Client: My target is a DUF433 domain-containing protein from an unclassified cyanobacterium, possibly just one domain of it. The binder is a nanobody.

Target sequence: MQPFTRITCDSEFMAGKPCIRHLPITVETIISMMASHYSTAEIRQTYPELEEADFKEVIAYAKWRIQETNPIDIGNKKVEKICESAT

Starting nanobody: EVQLVESGGGVVQPGGSLRLSCVASRITDSLDYMAWYRQTPGNQRDWLATIYYDGRPTYADSVKGRFTVSRDNAKNTVYLQMNSLRPEDTALYYCRDYEENYWGQGTLVTVSS

This is the structural model for those sequences.
């Protein structure tokens, strides 16, 4: 129930930062725009590549990351698989 | 500053092919991620393809198998090879540099019988 199929981590891409579907658009960038009160429609004007499902996964990913204090012991395996090679 | 110039547009028959070019002036060395988009009148731009500095591509589903993006880093040029063109591919085509968020002027492709 927790796999993030739209979040990509590749150590050879964008310095291993979580990205949207191997696009050079980081989760961090999208979260920062949302925190600055951009709507999803406004974000899509800058990044037409993005789909509605991408925004849903970005929010879910960010929420999951906030809840995690020890990735090995909490939330189990799926998160480490997605971005294990990053950083 | 980076300046992007698209070229290669024109009029072709359905089923035809065109190759678009996007030439960047070499103001910096950081053209790591480039993309192609298109726009029809009254609509927002549609993403078509993204290419990394090392030549790895990603495509929108609507153009997979028909369009191929490539690059020649020695010429600061990105290409979009368009095959099996259809009337719905008629649009103004743009390239973009992700890091600087610069857009070119666009090159017009018209597919008509």
């Amino acid at each position: 129930m927790q796999p993030f199929t739209r979040i990509t981590c590749d150590s050879e891409f964008m310095a291993g930062k979580p990205c949207i579907r191997h696009l050079p658009i980081t989760v961090e960038t999208i979260i920062s725009m949302m925190a600055s009160h951009y709507s999803t429609a406004e974000i899509r004007q800058t990044y037409p590549e993005l789909e509605e499902a991408d925004f849903k996964e970005v929010i879910a990913y960010a929420k999951w990351r906030i809840q995690e204090t020890n990735p090995i012991d909490i939330g189990n395996k799926k998160v480490e698989k997605i971005c294990e090679s990053a950083t | 500053e980076v300046q992007l110039v698209e070229s290669g547009g024109g009029v072709v028959q359905p089923g035809g092919s065109l190759r678009l070019s996007c030439v960047a002036s070499r103001i910096t060395d950081s053209l790591d991620y480039m993309a192609w988009y298109r726009q029809t009148p009254g609509n927002q731009r549609d993403w078509l393809a993204t290419i990394y500095y090392d030549g790895r591509p990603t495509y929108a589903d609507s153009v997979k198998g028909r369009f191929t993006v490539s690059r020649d880093n020695a010429k600061n040029t990105v290409y979009l090879q368009m095959n099996s063109l259809r009337p719905e591919d008629t649009a103004l085509y743009y390239c973009r540099d992700y890091e600087e968020n610069y857009w070119g002027q666009g090159t017009l492709v018209t597919v008509s019988s």

Where does it sit?

Consultant: Mostly on target loops, around Asp10 to Met14, Arg21 to Ile25 and Tyr47 to Glu49, with helical Gln45 and Thr46 alongside. Numbering is sequential along each chain, not by an antibody scheme. Every structure, gain and loss here is a computational estimate rather than a measurement.

Client: Verdict on proline in place of the binder's Tyr53, with leucine in place of Asn101?

Consultant: Predicted beneficial, and this design becomes the baseline. Neither residue at CDR2 position 53 holds a steady contact. In CDR3, Asn101 grazes the target's Thr46, while leucine also brushes Tyr47, and framework Trp103 now rests against the target's Pro48. Extra nonpolar contact or a stiffer CDR2 might help, but neither mutation can take the credit alone.

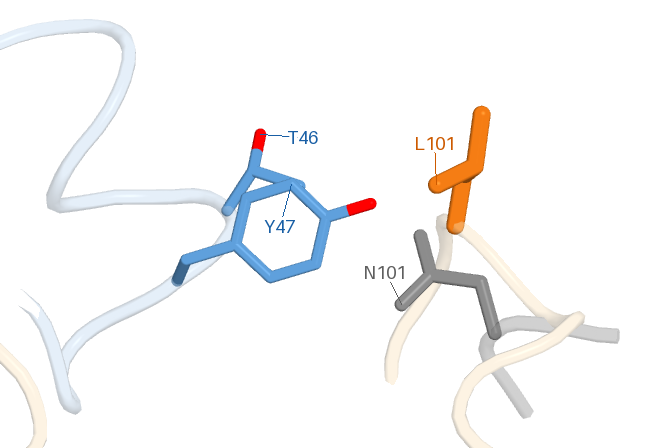
Leucine in place of Asn101 beside Thr46 and Tyr47, with the old side chain gray, the new one orange and target residues blue. Each close-up shows one of several predicted models, with close polar atoms joined by dashes; some don't hold up in repeat predictions, and the text doesn't count them.

Client: What's the likely effect of tyrosine in place of Arg96, with valine in place of Leu101?

Consultant: Likely a large loss in binding. CDR3's Arg96 hydrogen-bonds to the backbone of the target's Thr46, near Leu101's light contacts. The variant has no reliable placement, so losing that bond is only a suspected cause.

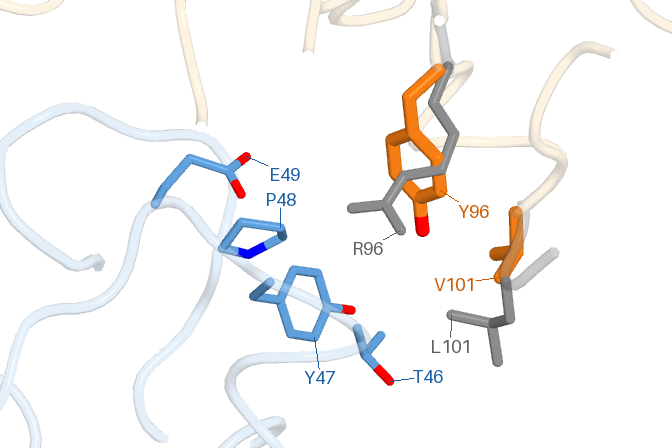
Tyrosine at 96 and valine at 101, overlaid on the baseline pose near target Thr46 to Glu49.

Client: Would isoleucine in place of Tyr52, with threonine in place of Arg96, hurt binding?

Consultant: Yes, it's predicted to hurt badly. CDR2's Tyr52 lies against the target's Phe13 and hydrogen-bonds to its His22 backbone. Isoleucine's side chain cannot make that bond, and threonine is probably too short to replace arginine's. No convincing complex emerges.

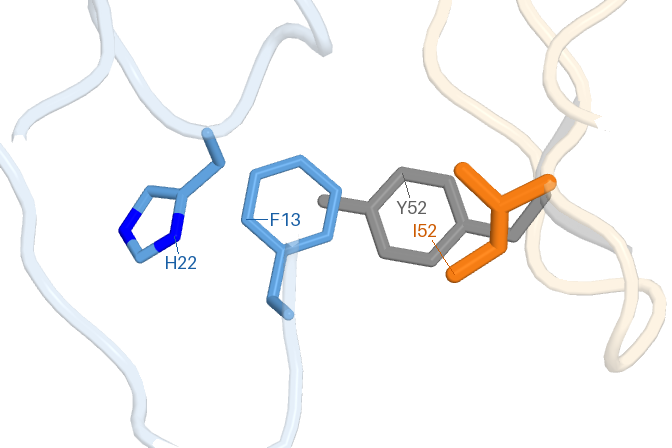
Isoleucine in place of Tyr52, overlaid on the baseline pose beside target Phe13 and His22.

Client: Verdict on glycine in place of Arg96, alone?

Consultant: Strongly detrimental in the prediction, with no dependable pose. This isolates Arg96: removing its side chain is enough. I infer that its long reach to the target's Thr46 backbone helps anchor the nanobody.

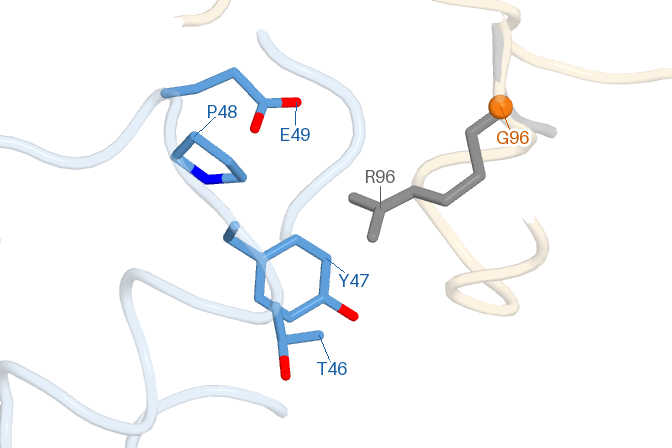
Glycine in place of Arg96, overlaid on the baseline pose near target Thr46 to Glu49.

Client: What's the likely effect of alanine in place of Tyr33?

Consultant: Likely a loss in binding. This CDR1 ring covers the target's Phe13, Met14 and Pro24, and alanine keeps only Pro24. The binder's Tyr52 also picks up Pro24, apparently without making up for the uncovered hydrophobic surface.

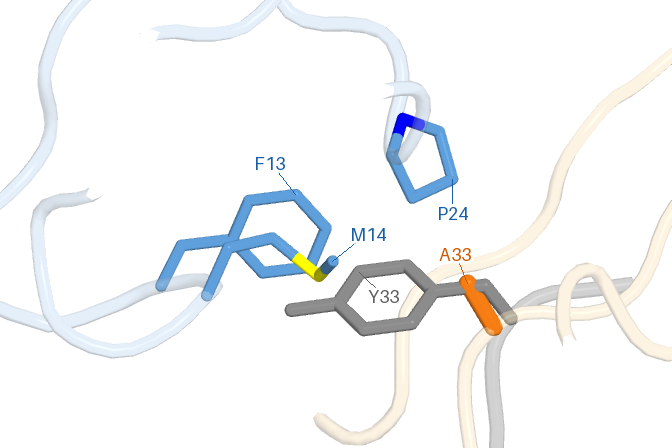
Alanine in place of Tyr33, with target Phe13, Met14 and Pro24.

Client: Would phenylalanine in place of Tyr33, with histidine in place of Tyr52, hurt binding?

Consultant: No, it's expected to help, actually, and both join the baseline. Phe33 keeps tyrosine's contacts, suggesting that the hydroxyl is dispensable on this greasy patch. His52 stays against the target's Phe13 but lacks the bond to His22. The contacts don't explain the gain.

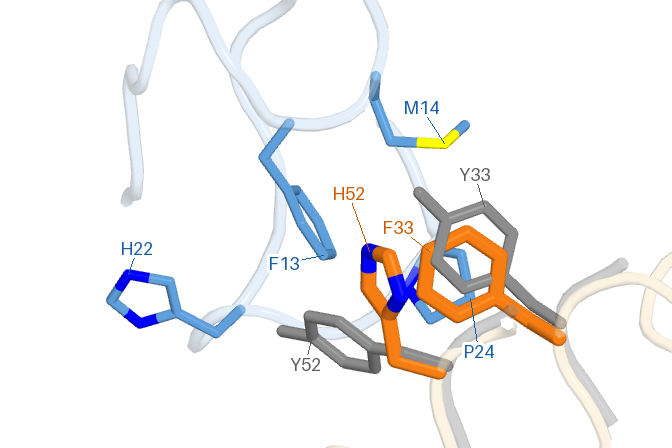
Phenylalanine at 33 and histidine at 52, with target Phe13, Met14, His22 and Pro24.

Client: Verdict on isoleucine in place of Thr50, with histidine in place of Tyr98?

Consultant: Predicted to be very detrimental, and the nanobody sits differently. CDR2 position 50 trades the target's Leu23 for Phe13, Met14 and Pro24. CDR3's Tyr98 lies against Pro24, Ile25 and Glu49 and hydrogen-bonds to Glu49, whereas histidine meets Met14 and Thr26, with a backbone hydrogen bond to Tyr47. Either mutation could drive the shift.

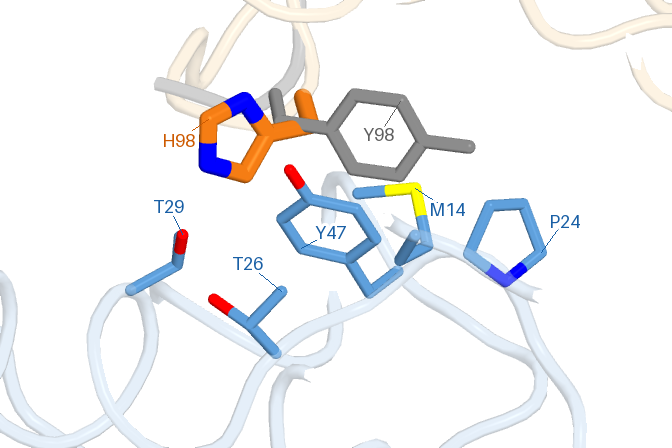
Histidine in place of Tyr98, with the old binder overlaid on the new pose near target Met14, Pro24, Thr26, Thr29 and Tyr47.

Client: What's the likely effect of isoleucine in place of Thr58?

Consultant: Likely a gain in binding, so it enters the baseline. In CDR2, threonine only skims the target's Leu23, while isoleucine nestles against both His22 and Leu23. The binder's His52 also gains a hydrogen bond to the His22 backbone. A larger hydrophobic side chain seems to fill this spot better.

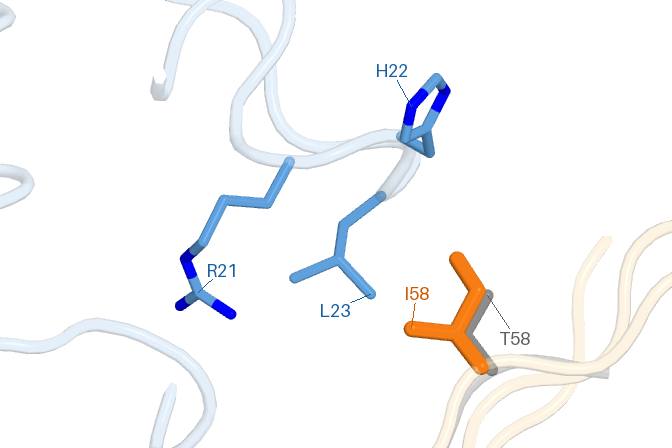
Isoleucine in place of Thr58, beside target Arg21, His22 and Leu23.

Client: Would glycine in place of Arg56, with methionine in place of Tyr98, hurt binding?

Consultant: Yes, the predicted damage is severe, and the placement becomes uncertain. Glycine gives up CDR2's salt bridge to the target's Asp10, and methionine has no hydroxyl for its Glu49. Either loss could be responsible.

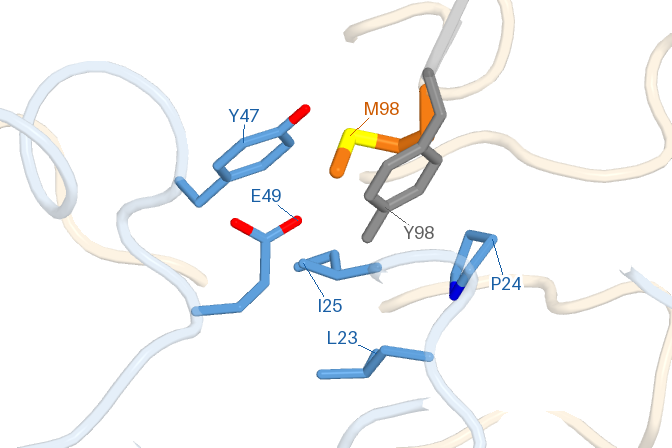
Methionine in place of Tyr98, overlaid on the baseline pose near target Leu23 to Ile25, Tyr47 and Glu49.

Client: Verdict on histidine in place of Ala35, with glutamate in place of Ile58?

Consultant: Heavily detrimental as modelled, with no trustworthy arrangement. CDR1's Ala35 just grazes the target's Glu49, and histidine may crowd that space. Glutamate would put a charge where isoleucine covers the target's His22 and Leu23.

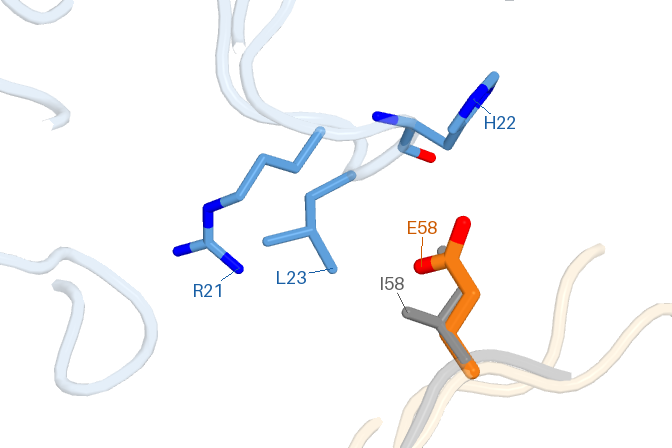
Glutamate in place of Ile58, overlaid on the baseline pose beside target Arg21, His22 and Leu23.

Client: What's the likely effect of isoleucine in place of Thr50, with asparagine in place of Arg96?

Consultant: Likely a steep loss, without a settled pose. Isoleucine adds bulk where Thr50 meets the target's Leu23, and asparagine probably falls short of its Thr46 backbone. Losing arginine could suffice, so this says little about position 50.

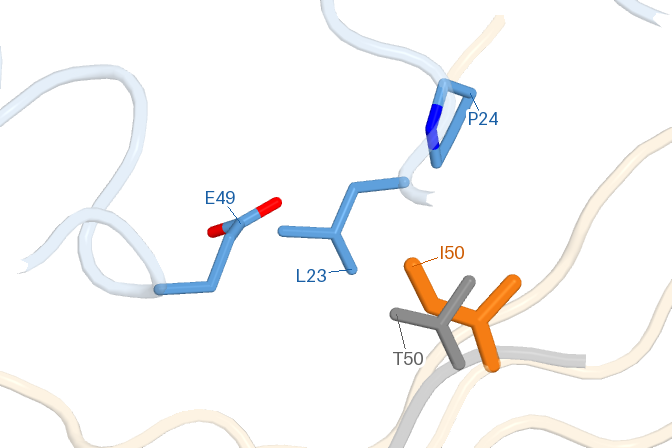
Isoleucine in place of Thr50, near target Leu23, Pro24 and Glu49.

Client: Would isoleucine in place of Phe33, with valine in place of Ile58, hurt binding?

Consultant: Yes, it's predicted to hurt a lot. Ile33 touches the target's Phe13 and Pro24, as the baseline ring does, while Val58 keeps Leu23 but loses His22. Both smaller side chains may fit less snugly, though their shares can't be separated.

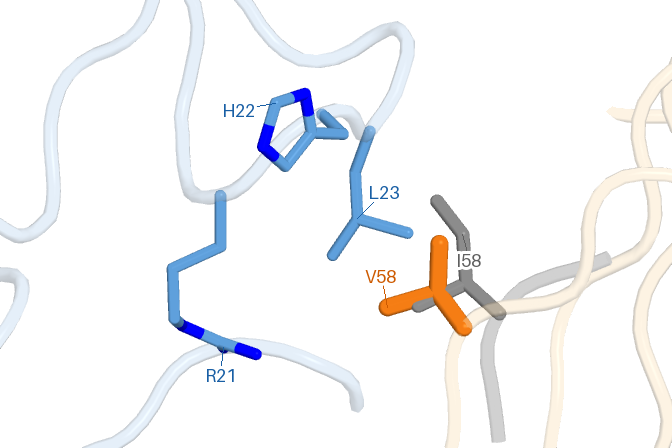
Valine in place of Ile58, beside target Arg21, His22 and Leu23.

Client: Verdict on lysine in place of Arg96, with serine in place of Tyr98?

Consultant: Predicted sharply detrimental, with no credible docking. Lysine keeps the charge but lacks arginine's flat hydrogen-bonding group, and serine removes the ring against the target's Pro24, Ile25 and Glu49. Whether lysine alone would serve stays open.

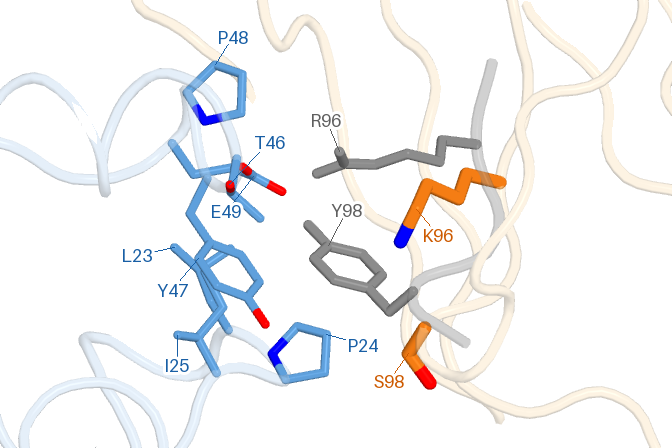
Lysine at 96 and serine at 98, with target Leu23 to Ile25 and Thr46 to Glu49.

Client: What's the likely effect of isoleucine in place of Pro53, with leucine in place of Tyr98?

Consultant: Likely a major loss, and the pose is unresolved. In this baseline Pro53 leans on the target's Phe13, and replacing it may loosen CDR2. Leucine is hydrophobic but cannot supply tyrosine's hydrogen bond to the target's Glu49.

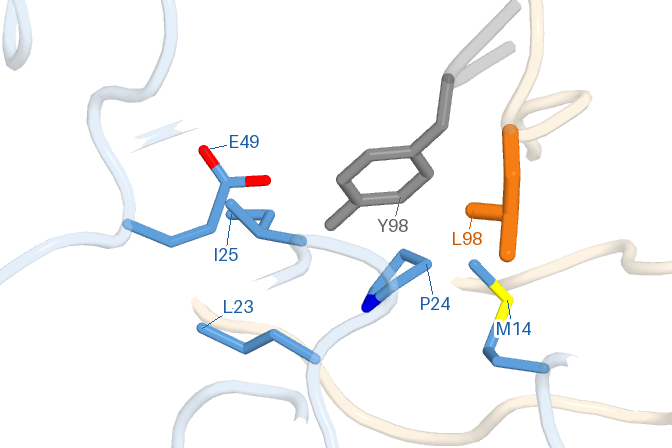
Leucine in place of Tyr98, near target Met14, Leu23 to Ile25 and Glu49.

Client: Would leucine in place of His52 hurt binding?

Consultant: Yes, it's expected to hurt greatly. Leucine touches the target's Phe13, and the binder's Phe33 regains Met14, but the bond to the His22 backbone disappears. Histidine also fares well in an earlier design without that bond, so its flat shape or polarity may matter too.

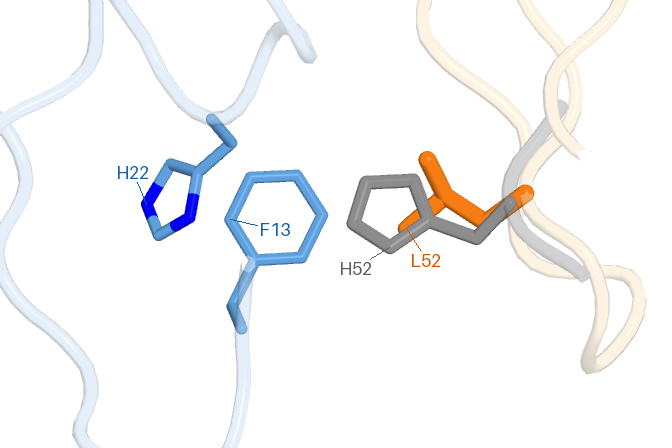
Leucine in place of His52, with target Phe13 and His22.

Client: Verdict on isoleucine in place of Leu101?

Consultant: Predicted detrimental. Leucine now sits against the target's Thr46, while isoleucine holds no lasting contact. They are the same size, so branching closer to the backbone probably spoils the reach.

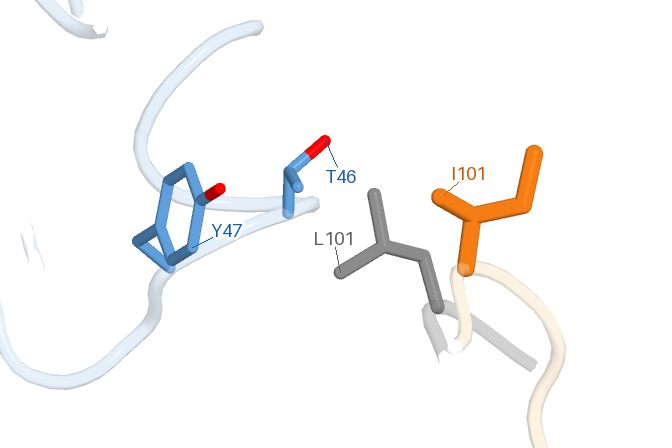
Isoleucine in place of Leu101, near target Thr46 and Tyr47.

Client: Which design comes out best overall?

Consultant: The one carrying Phe33, His52, Pro53, Ile58 and Leu101. It is predicted to bind far better than the start, with moderate confidence in its interface.

Its sequence: EVQLVESGGGVVQPGGSLRLSCVASRITDSLDFMAWYRQTPGNQRDWLATIHPDGRPIYADSVKGRFTVSRDNAKNTVYLQMNSLRPEDTALYYCRDYEELYWGQGTLVTVSS

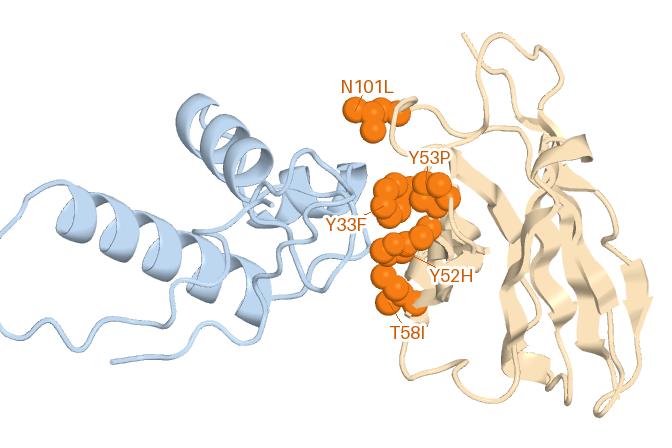
The final complex, target pale blue and binder pale orange, with side chains that differ from the start as orange spheres.

Client: So what does this target want from a binder?

Consultant: The predictions favor hydrophobic cover on its loops, held by well-placed polar contacts. On the binder, that means an aromatic ring at 33 over the target's Phe13 and Pro24, histidine at 52 by the His22 backbone, isoleucine at 58 on His22 and Leu23, and leucine at 101 on Thr46. Arginine at 96, reaching the Thr46 backbone, looks essential.

They also favor keeping the binder's Tyr98 for Glu49, Arg56 for Asp10 and Pro53 by Phe13, though these only ever change alongside other mutations. Framework Tyr37, Trp47 and Trp103 complete the cover around the target's Pro48 and Glu49. Avoid shrinking 33, replacing Arg96, or putting leucine at 52 or isoleucine at 101, and be wary of extra bulk at 35 or 50 and of a charged or smaller residue at 58.